The binder covered a surface of a ribosomal L7Ae/L30e/S12e/Gadd45 family protein from Eubacteriales, where a helix lay beside strands and their connecting loops. This surface mixed nonpolar side chains with threonines and charged residues.

Target sequence: MDNRLLSLLGIARRAGKLCLGSDAVQETALKGGCPLILFASDLSPRTARTVLAAAAKGNVETATLRENMDEIGCAIGKRTGVIAVNDKGFAKKLLALNAED

Starting binder: NGEEERLSPEARRLLRQLARELLAKAREAEAYLRRRGITNPRIFSAVYQFAQLYYRSVKRLAERNPEDADRIIERYNARRFLRELEEFIREILQ

Predicted complex (target, then binder):
């Protein structure tokens, strides 16, 4: 079954529009924000707590994906539980796809 | 999935109870934050997203260890979540 969200995430990665990993994403959230932060479905609660706090302070929208870190890793070439989307167009489409179903 | 089907009826019941308790704690935190004058809906969303991620983590651990599931769910209970939630709130308000 095609996964349109993961396909779009791969396109955004190749376009240079993703920031990956907890530390880098927290820094992005606090230093001026970004349109969207995404969490893998299996992100640890401890990491989630820290990144969610940074996102809230930076007034950054967040969403939790149905996909896990392994599925994300296959789509973008790096296994991660935390992604900042640095482009409003990609962010809008990714949110819409995540809200389907 | 098939992992959930291996859980005992008691473990499944404990997970449903945990879900309700975590939601109750998140609602209490939202009410507290509103009384503190917080109006930013992203902060409220963050509280509920944290509760959801906590629940999923406990559920996954129980499903991967069905022989210990009851003990896992009771160990990672709503009281333990409350301590994490209090730290979360402190960090947000900082």
């Amino acid at each position: 079954m095609d996964n349109r969200l993961l396909s779009l995430l791969g396109i955004a990665r190749r376009a240079g529009k993703l920031c990956l990993g907890s530390d880098a994403v927290q820094e992005t959230a606090l230093k001026g924000g970004c349109p969207l932060i995404l969490f893998a479905s299996d992100l640890s609660p401890r990491t989630a707590r820290t990144v969610l706090a940074a996102a809230a302070k930076g007034n950054v929208e967040t969403a939790t994906l149905r996909e896990n870190m392994d599925e994300i890793g296959c789509a973008i070439g790096k296994r991660t539980g935390v992604i900042a989307v640095n482009d409003k167009g990609f962010a809008k489409k990714l949110l819409a796809l995540n809200a389907e179903d | 999935n098939g992992e959930e089907e291996r859980l005992s009826p008691e473990a499944r019941r404990l997970l449903r109870q945990l879900a309700r308790e975590l939601l109750a704690k998140a609602r209490e935190a939202e009410a507290y934050l509103r009384r503190r004058g917080i109006t930013n809906p992203r902060i409220f969303s963050a509280v509920y997203q944290f509760a959801q991620l906590y629940y999923r983590s406990v559920k996954r651990l129980a499903e991967r260890n069905p022989e210990d599931a009851d003990r896992i769910i009771e160990r990672y209970n709503a009281r333990r979540f409350l301590r994490e939630l209090e730290e979360f709130i402190r960090e947000i308000l900082q």

Binder helix 3 ran across target L52 and T62, while helix 5 met the target helix around R49. All structures and binding effects described here were computed, not measured. Each mutant was built on the template, meaning the best design up to that point, and compared with it.

## Mutant 1: F88E

F88E was strongly disfavored by the calculation. Binder F88 had rested against target R49, L52 and A53, and with glutamate the binder could not be placed reliably. Although glutamate can pair with arginine, this patch probably needed nonpolar bulk.

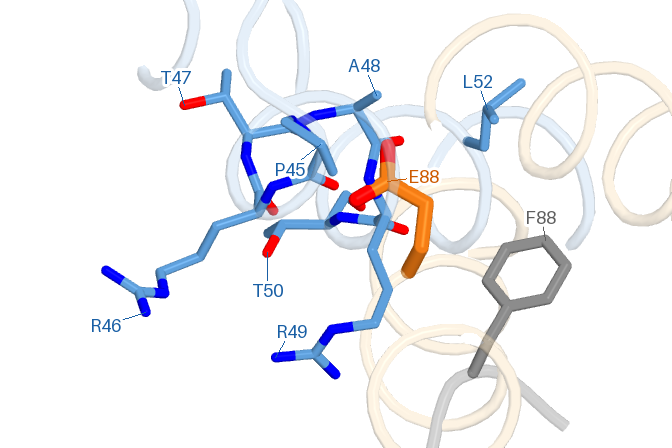
F88E overlaid on the template's pose near target R49 and L52, with the old side chain gray, the new one orange and target residues blue. Dashes in these pictures mark polar contacts in a single prediction; the text follows the consensus of the predictions, so the two can differ.

## Mutant 2: F50V, E84R

With F50V and E84R, the modelled interface deteriorated. Binder F50 had covered target P45 and R49, whereas valine only grazed R49 and L52. E84R replaced a salt bridge to target R49 with a like charge. Either change could have been responsible.

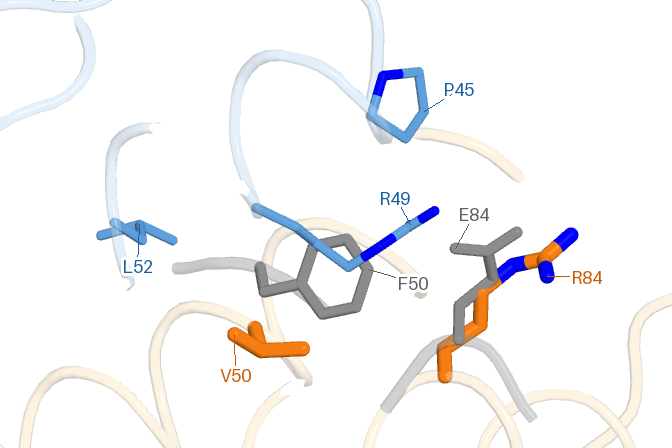
F50V and E84R beside target P45, R49 and L52.

## Mutant 3: Q49I, L53D, E87Q

Combining Q49I, L53D and E87Q was expected to give a much weaker binder. Isoleucine kept contact with target L52 but lost glutamine's hydrogen bonds to T62. Aspartate traded packing against target A48 for a hydrogen bond to T64, and binder Q87 leaned on target R49. Stripping water from the aspartate may have been costly, though its effect was not isolated.

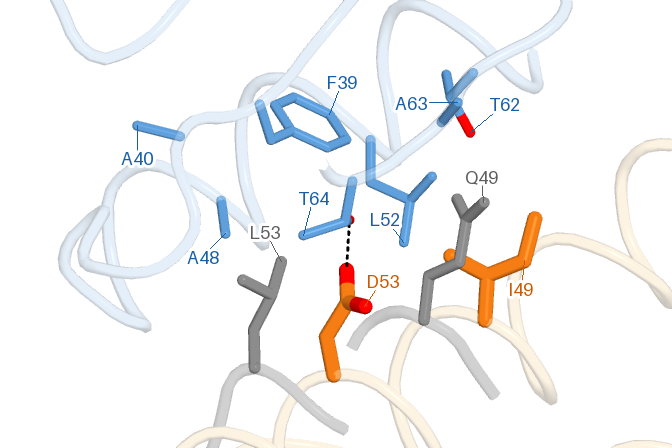
L53D and Q49I near target A48, L52, T62 and T64.

## Mutant 4: L53E

The calculation disfavored L53E. Glutamate retained contact with target A48 and hydrogen-bonded to T64, but binder Q49 lost its bond to the target T62 backbone. New hydrogen bonding apparently did not repay the cost of putting a charge in leucine's place.

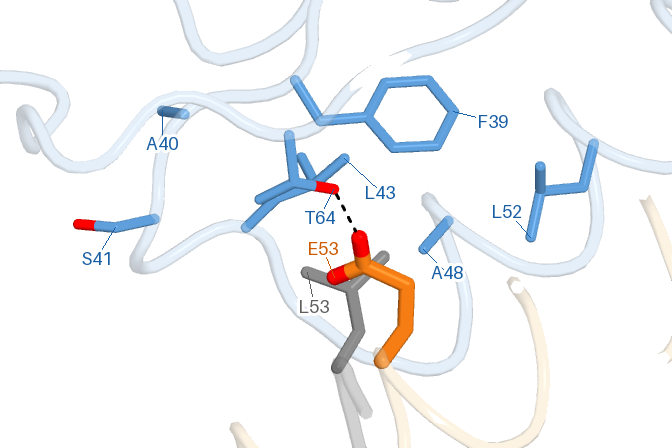
L53E among target F39, A48 and T64.

## Mutant 5: E84I

E84I made the modelled interface deteriorate. Isoleucine touched target R49 but could not preserve the salt bridge, suggesting that the negative charge mattered here.

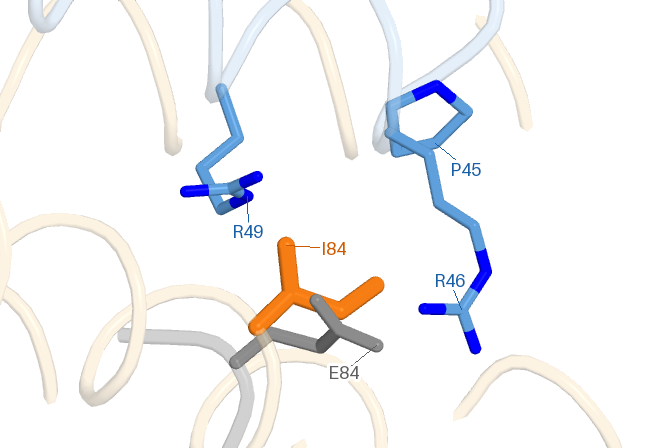
E84I beside target R46 and R49.

## Mutant 6: Q49V

Q49V was strongly favored by the calculation and entered the template. Glutamine had touched target L52 and hydrogen-bonded to T62. Valine gave up those bonds and nestled among target F39, L52, T62, A63 and T64, while binder S45 and Q52 gained hydrogen bonds to target E61 and T64, respectively. A compact nonpolar group seemed to suit this pocket better than a long polar one.

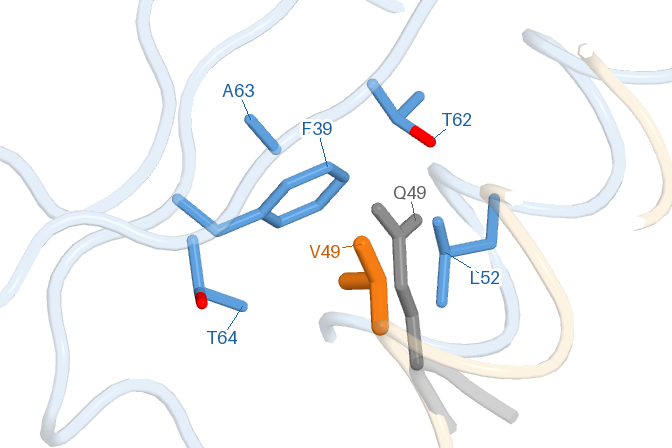
Q49V among target F39, L52, T62, A63 and T64.

## Mutant 7: R42K, A46I, E87D

The modelled interface improved with R42K, A46I and E87D, and all were carried forward. Alanine had reached only target L52; isoleucine also reached A55, A56 and T62. Lysine added a hydrogen bond to the target N59 backbone, and E87D exchanged a salt bridge with target R49 for a backbone hydrogen bond. Broader packing plausibly helped, but the credit belonged to the set.

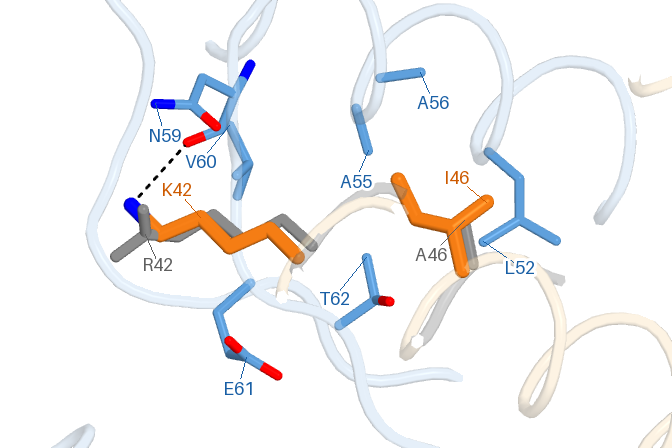
R42K and A46I near target L52, A55, A56, N59 and T62.

## Mutant 8: Q52N, L53T, F88M

The mutant carrying Q52N, L53T and F88M was expected to be a weaker binder. The shorter asparagine lost the hydrogen bond to target T64. Threonine touched target A48 instead of F39, S41 and T64, and methionine missed target A53. Reduced reach at any of these positions could have contributed.

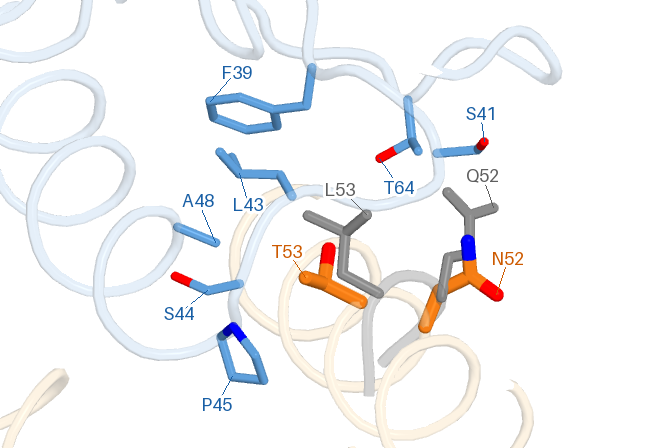
L53T and Q52N near target F39, S41, A48 and T64.

## Mutant 9: V49T, R60K, D87Y

Under V49T, R60K and D87Y, the modelled interface deteriorated sharply. Threonine hydrogen-bonded to target T62 but lost valine's contacts with A63 and T64. Lysine dropped arginine's bond to the target S41 backbone, and tyrosine lost the link to target R49. The result was consistent with a nonpolar preference at binder position 49, without proving it.

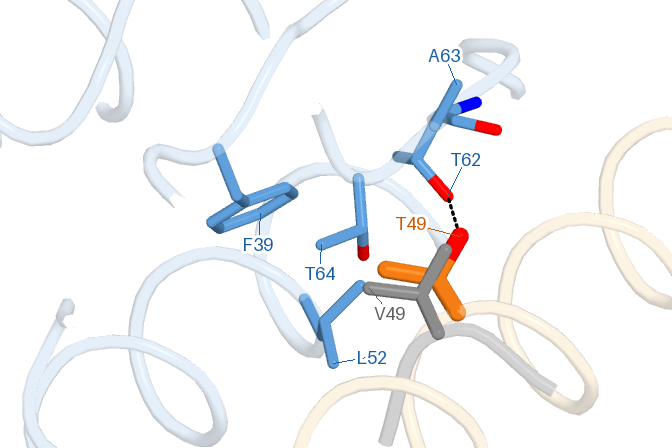
V49T among target F39, L52, T62, A63 and T64.

## Mutant 10: Y54H

Y54H left the modelled interface about as good as before. Histidine packed against target P45, which tyrosine had only brushed, but binder L53 lost contact with target S41 and binder D87 its hydrogen bond to target R49. These effects may have cancelled.

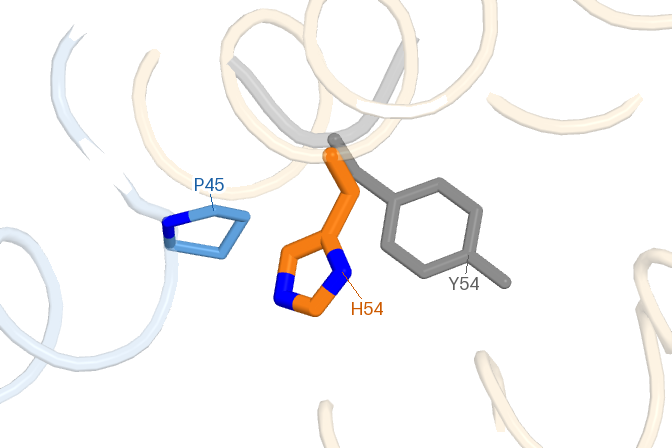
Y54H beside target P45.

## Mutant 11: F50Y, L53I

Together, F50Y and L53I were expected to make a stronger binder, which became the template. Tyrosine preserved phenylalanine's contacts with target R49 and L52. Isoleucine kept target F39 and T64 while exchanging S41 for P45 and A48. Those more nonpolar neighbors may have suited it, although neither mutation was tested alone.

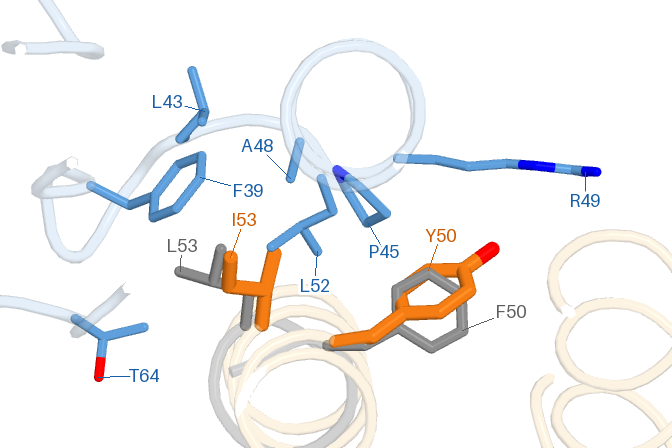
L53I and F50Y near target F39, P45, A48, R49 and L52.

## Mutant 12: E5R, R56L, A62I

The calculation was essentially indifferent to E5R, R56L and A62I. Leucine stayed against target S41 but lost arginine's hydrogen bonds to T64 and the L65 backbone, which thus appeared dispensable. Binder positions 5 and 62 made no lasting target contact.

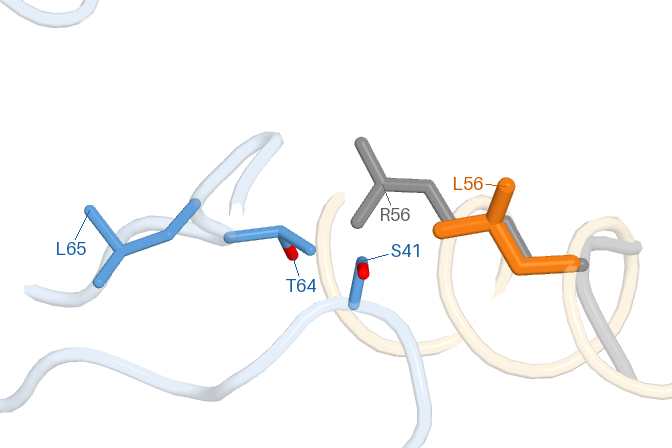
R56L near target S41, T64 and L65.

## Mutant 13: R56N

R56N was neither favored nor disfavored by the calculation. Asparagine bonded to the target S41 backbone in place of T64 and L65, again suggesting a tolerant position.

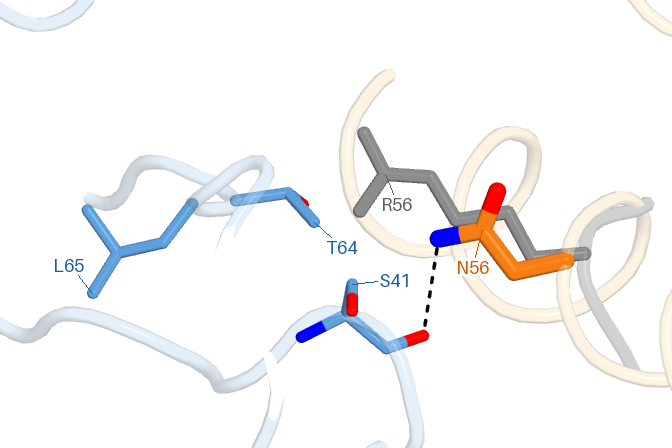
R56N near target S41, T64 and L65.

## Mutant 14: Q17R

With Q17R, predicted binding stayed about the same. Neither side chain at this position in binder helix 2 engaged the target.

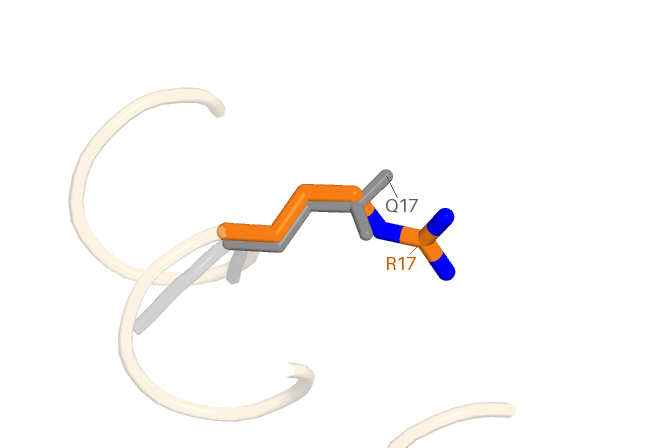
Q17R, with no target residue close enough to draw.

## Mutant 15: N40S, Y54H, I73V

The combination of N40S, Y54H and I73V was disfavored by the calculation. Serine kept the binder loop's hydrogen bond to target N59, histidine met target P45, and binder position 73 remained outside the interface. However, binder K42 lost its bond to the target N59 backbone and binder I43 left target A56, possibly loosening this edge.

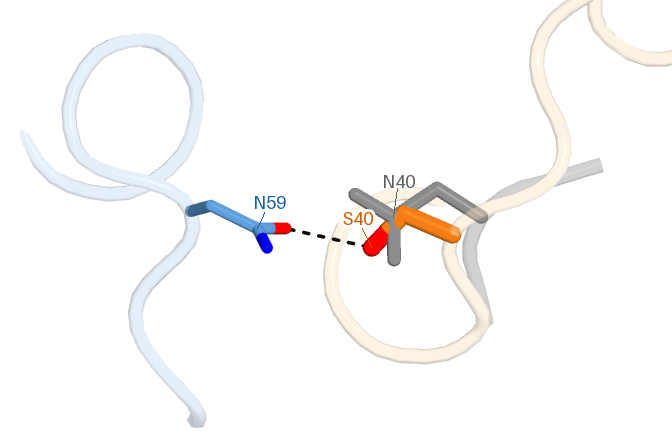
N40S beside target N59.

## Mutant 16: N40S, K59I

Pairing N40S with K59I was expected to leave binding much as it was. Serine again bonded to target N59, and binder position 59 had no persistent target contact before or after. The same binder K42 and I43 contacts disappeared, so their loss alone did not explain the previous result.

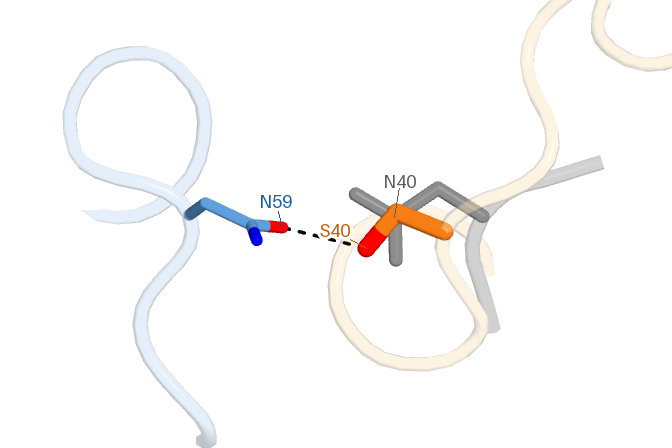
N40S and the neighboring target N59.

## Mutant 17: N40S

Alone, N40S made no appreciable difference to predicted binding. The hydrogen bond to target N59 survived, while binder K42 and I43 showed the same losses. Serine seemed an adequate substitute for asparagine.

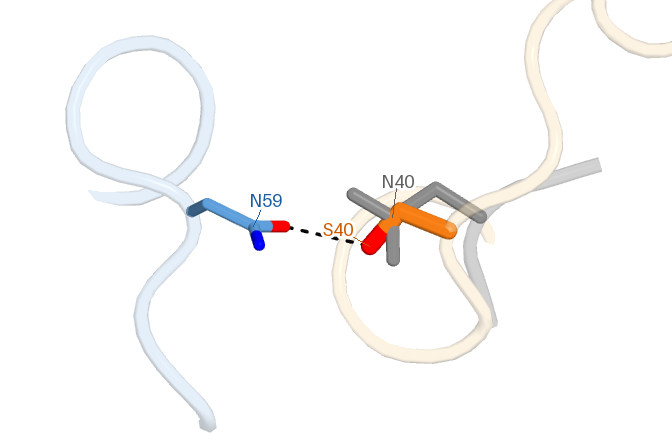
N40S next to target N59.

## Mutant 18: Y54H, R90E

The modelled interface deteriorated with Y54H and R90E. Histidine again packed more closely against target P45, and neither residue at binder position 90 held a target contact. Since Y54H had been neutral on an earlier template, R90E was the likelier cause, but the contacts did not explain why.

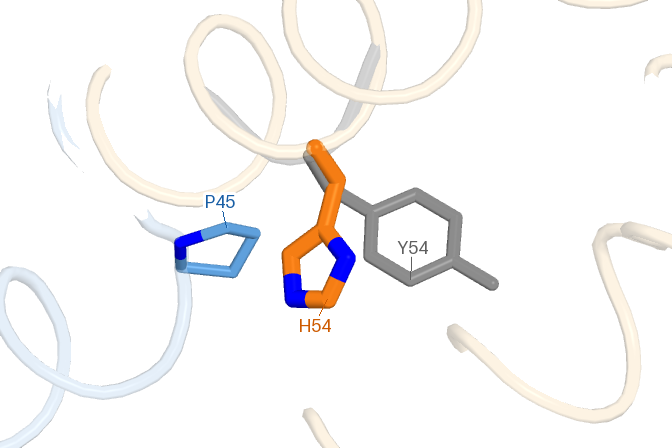
Y54H next to target P45.

## What the predictions favored

The best design was mutant 11, carrying R42K, A46I, Q49V, F50Y, L53I and E87D. Its interface was confidently modelled, and it was expected to be a much stronger binder than the starting design.

Final binder: NGEEERLSPEARRLLRQLARELLAKAREAEAYLRRRGITNPKIFSIVYVYAQIYYRSVKRLAERNPEDADRIIERYNARRFLRELEDFIREILQ

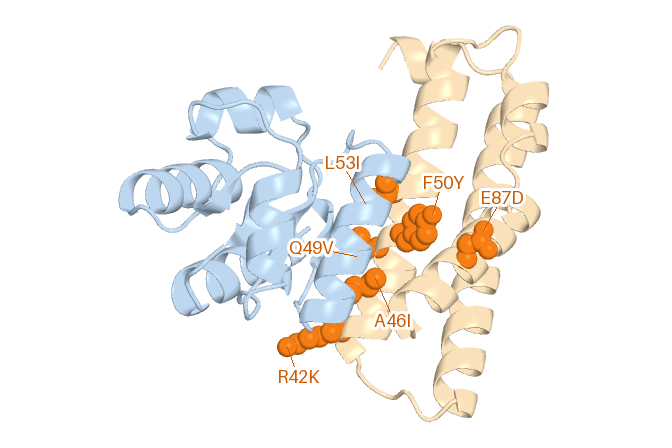
The final complex, with the target pale blue, the binder pale orange and side chains that differ from the start as orange spheres.

The predictions favored a nonpolar face on binder helix 3. The clearest preference was for compact valine at position 49, between target F39, L52 and T62 to T64. Isoleucines at binder positions 46 and 53 and an aromatic ring at 50 extended this face, though their support came from combined mutations. On binder helix 5, the calculation preferred to keep phenylalanine at 88 and glutamate at 84, near target R49. Binder positions 40, 54 and 56 tolerated some substitution.

The changes to avoid were acidic residues at binder positions 53 and 88, loss of the negative charge at 84 and, less certainly, a small side chain at 50 or threonine at 49 or 53. At the center of this surface, the predictions generally favored close nonpolar packing over added hydrogen bonds.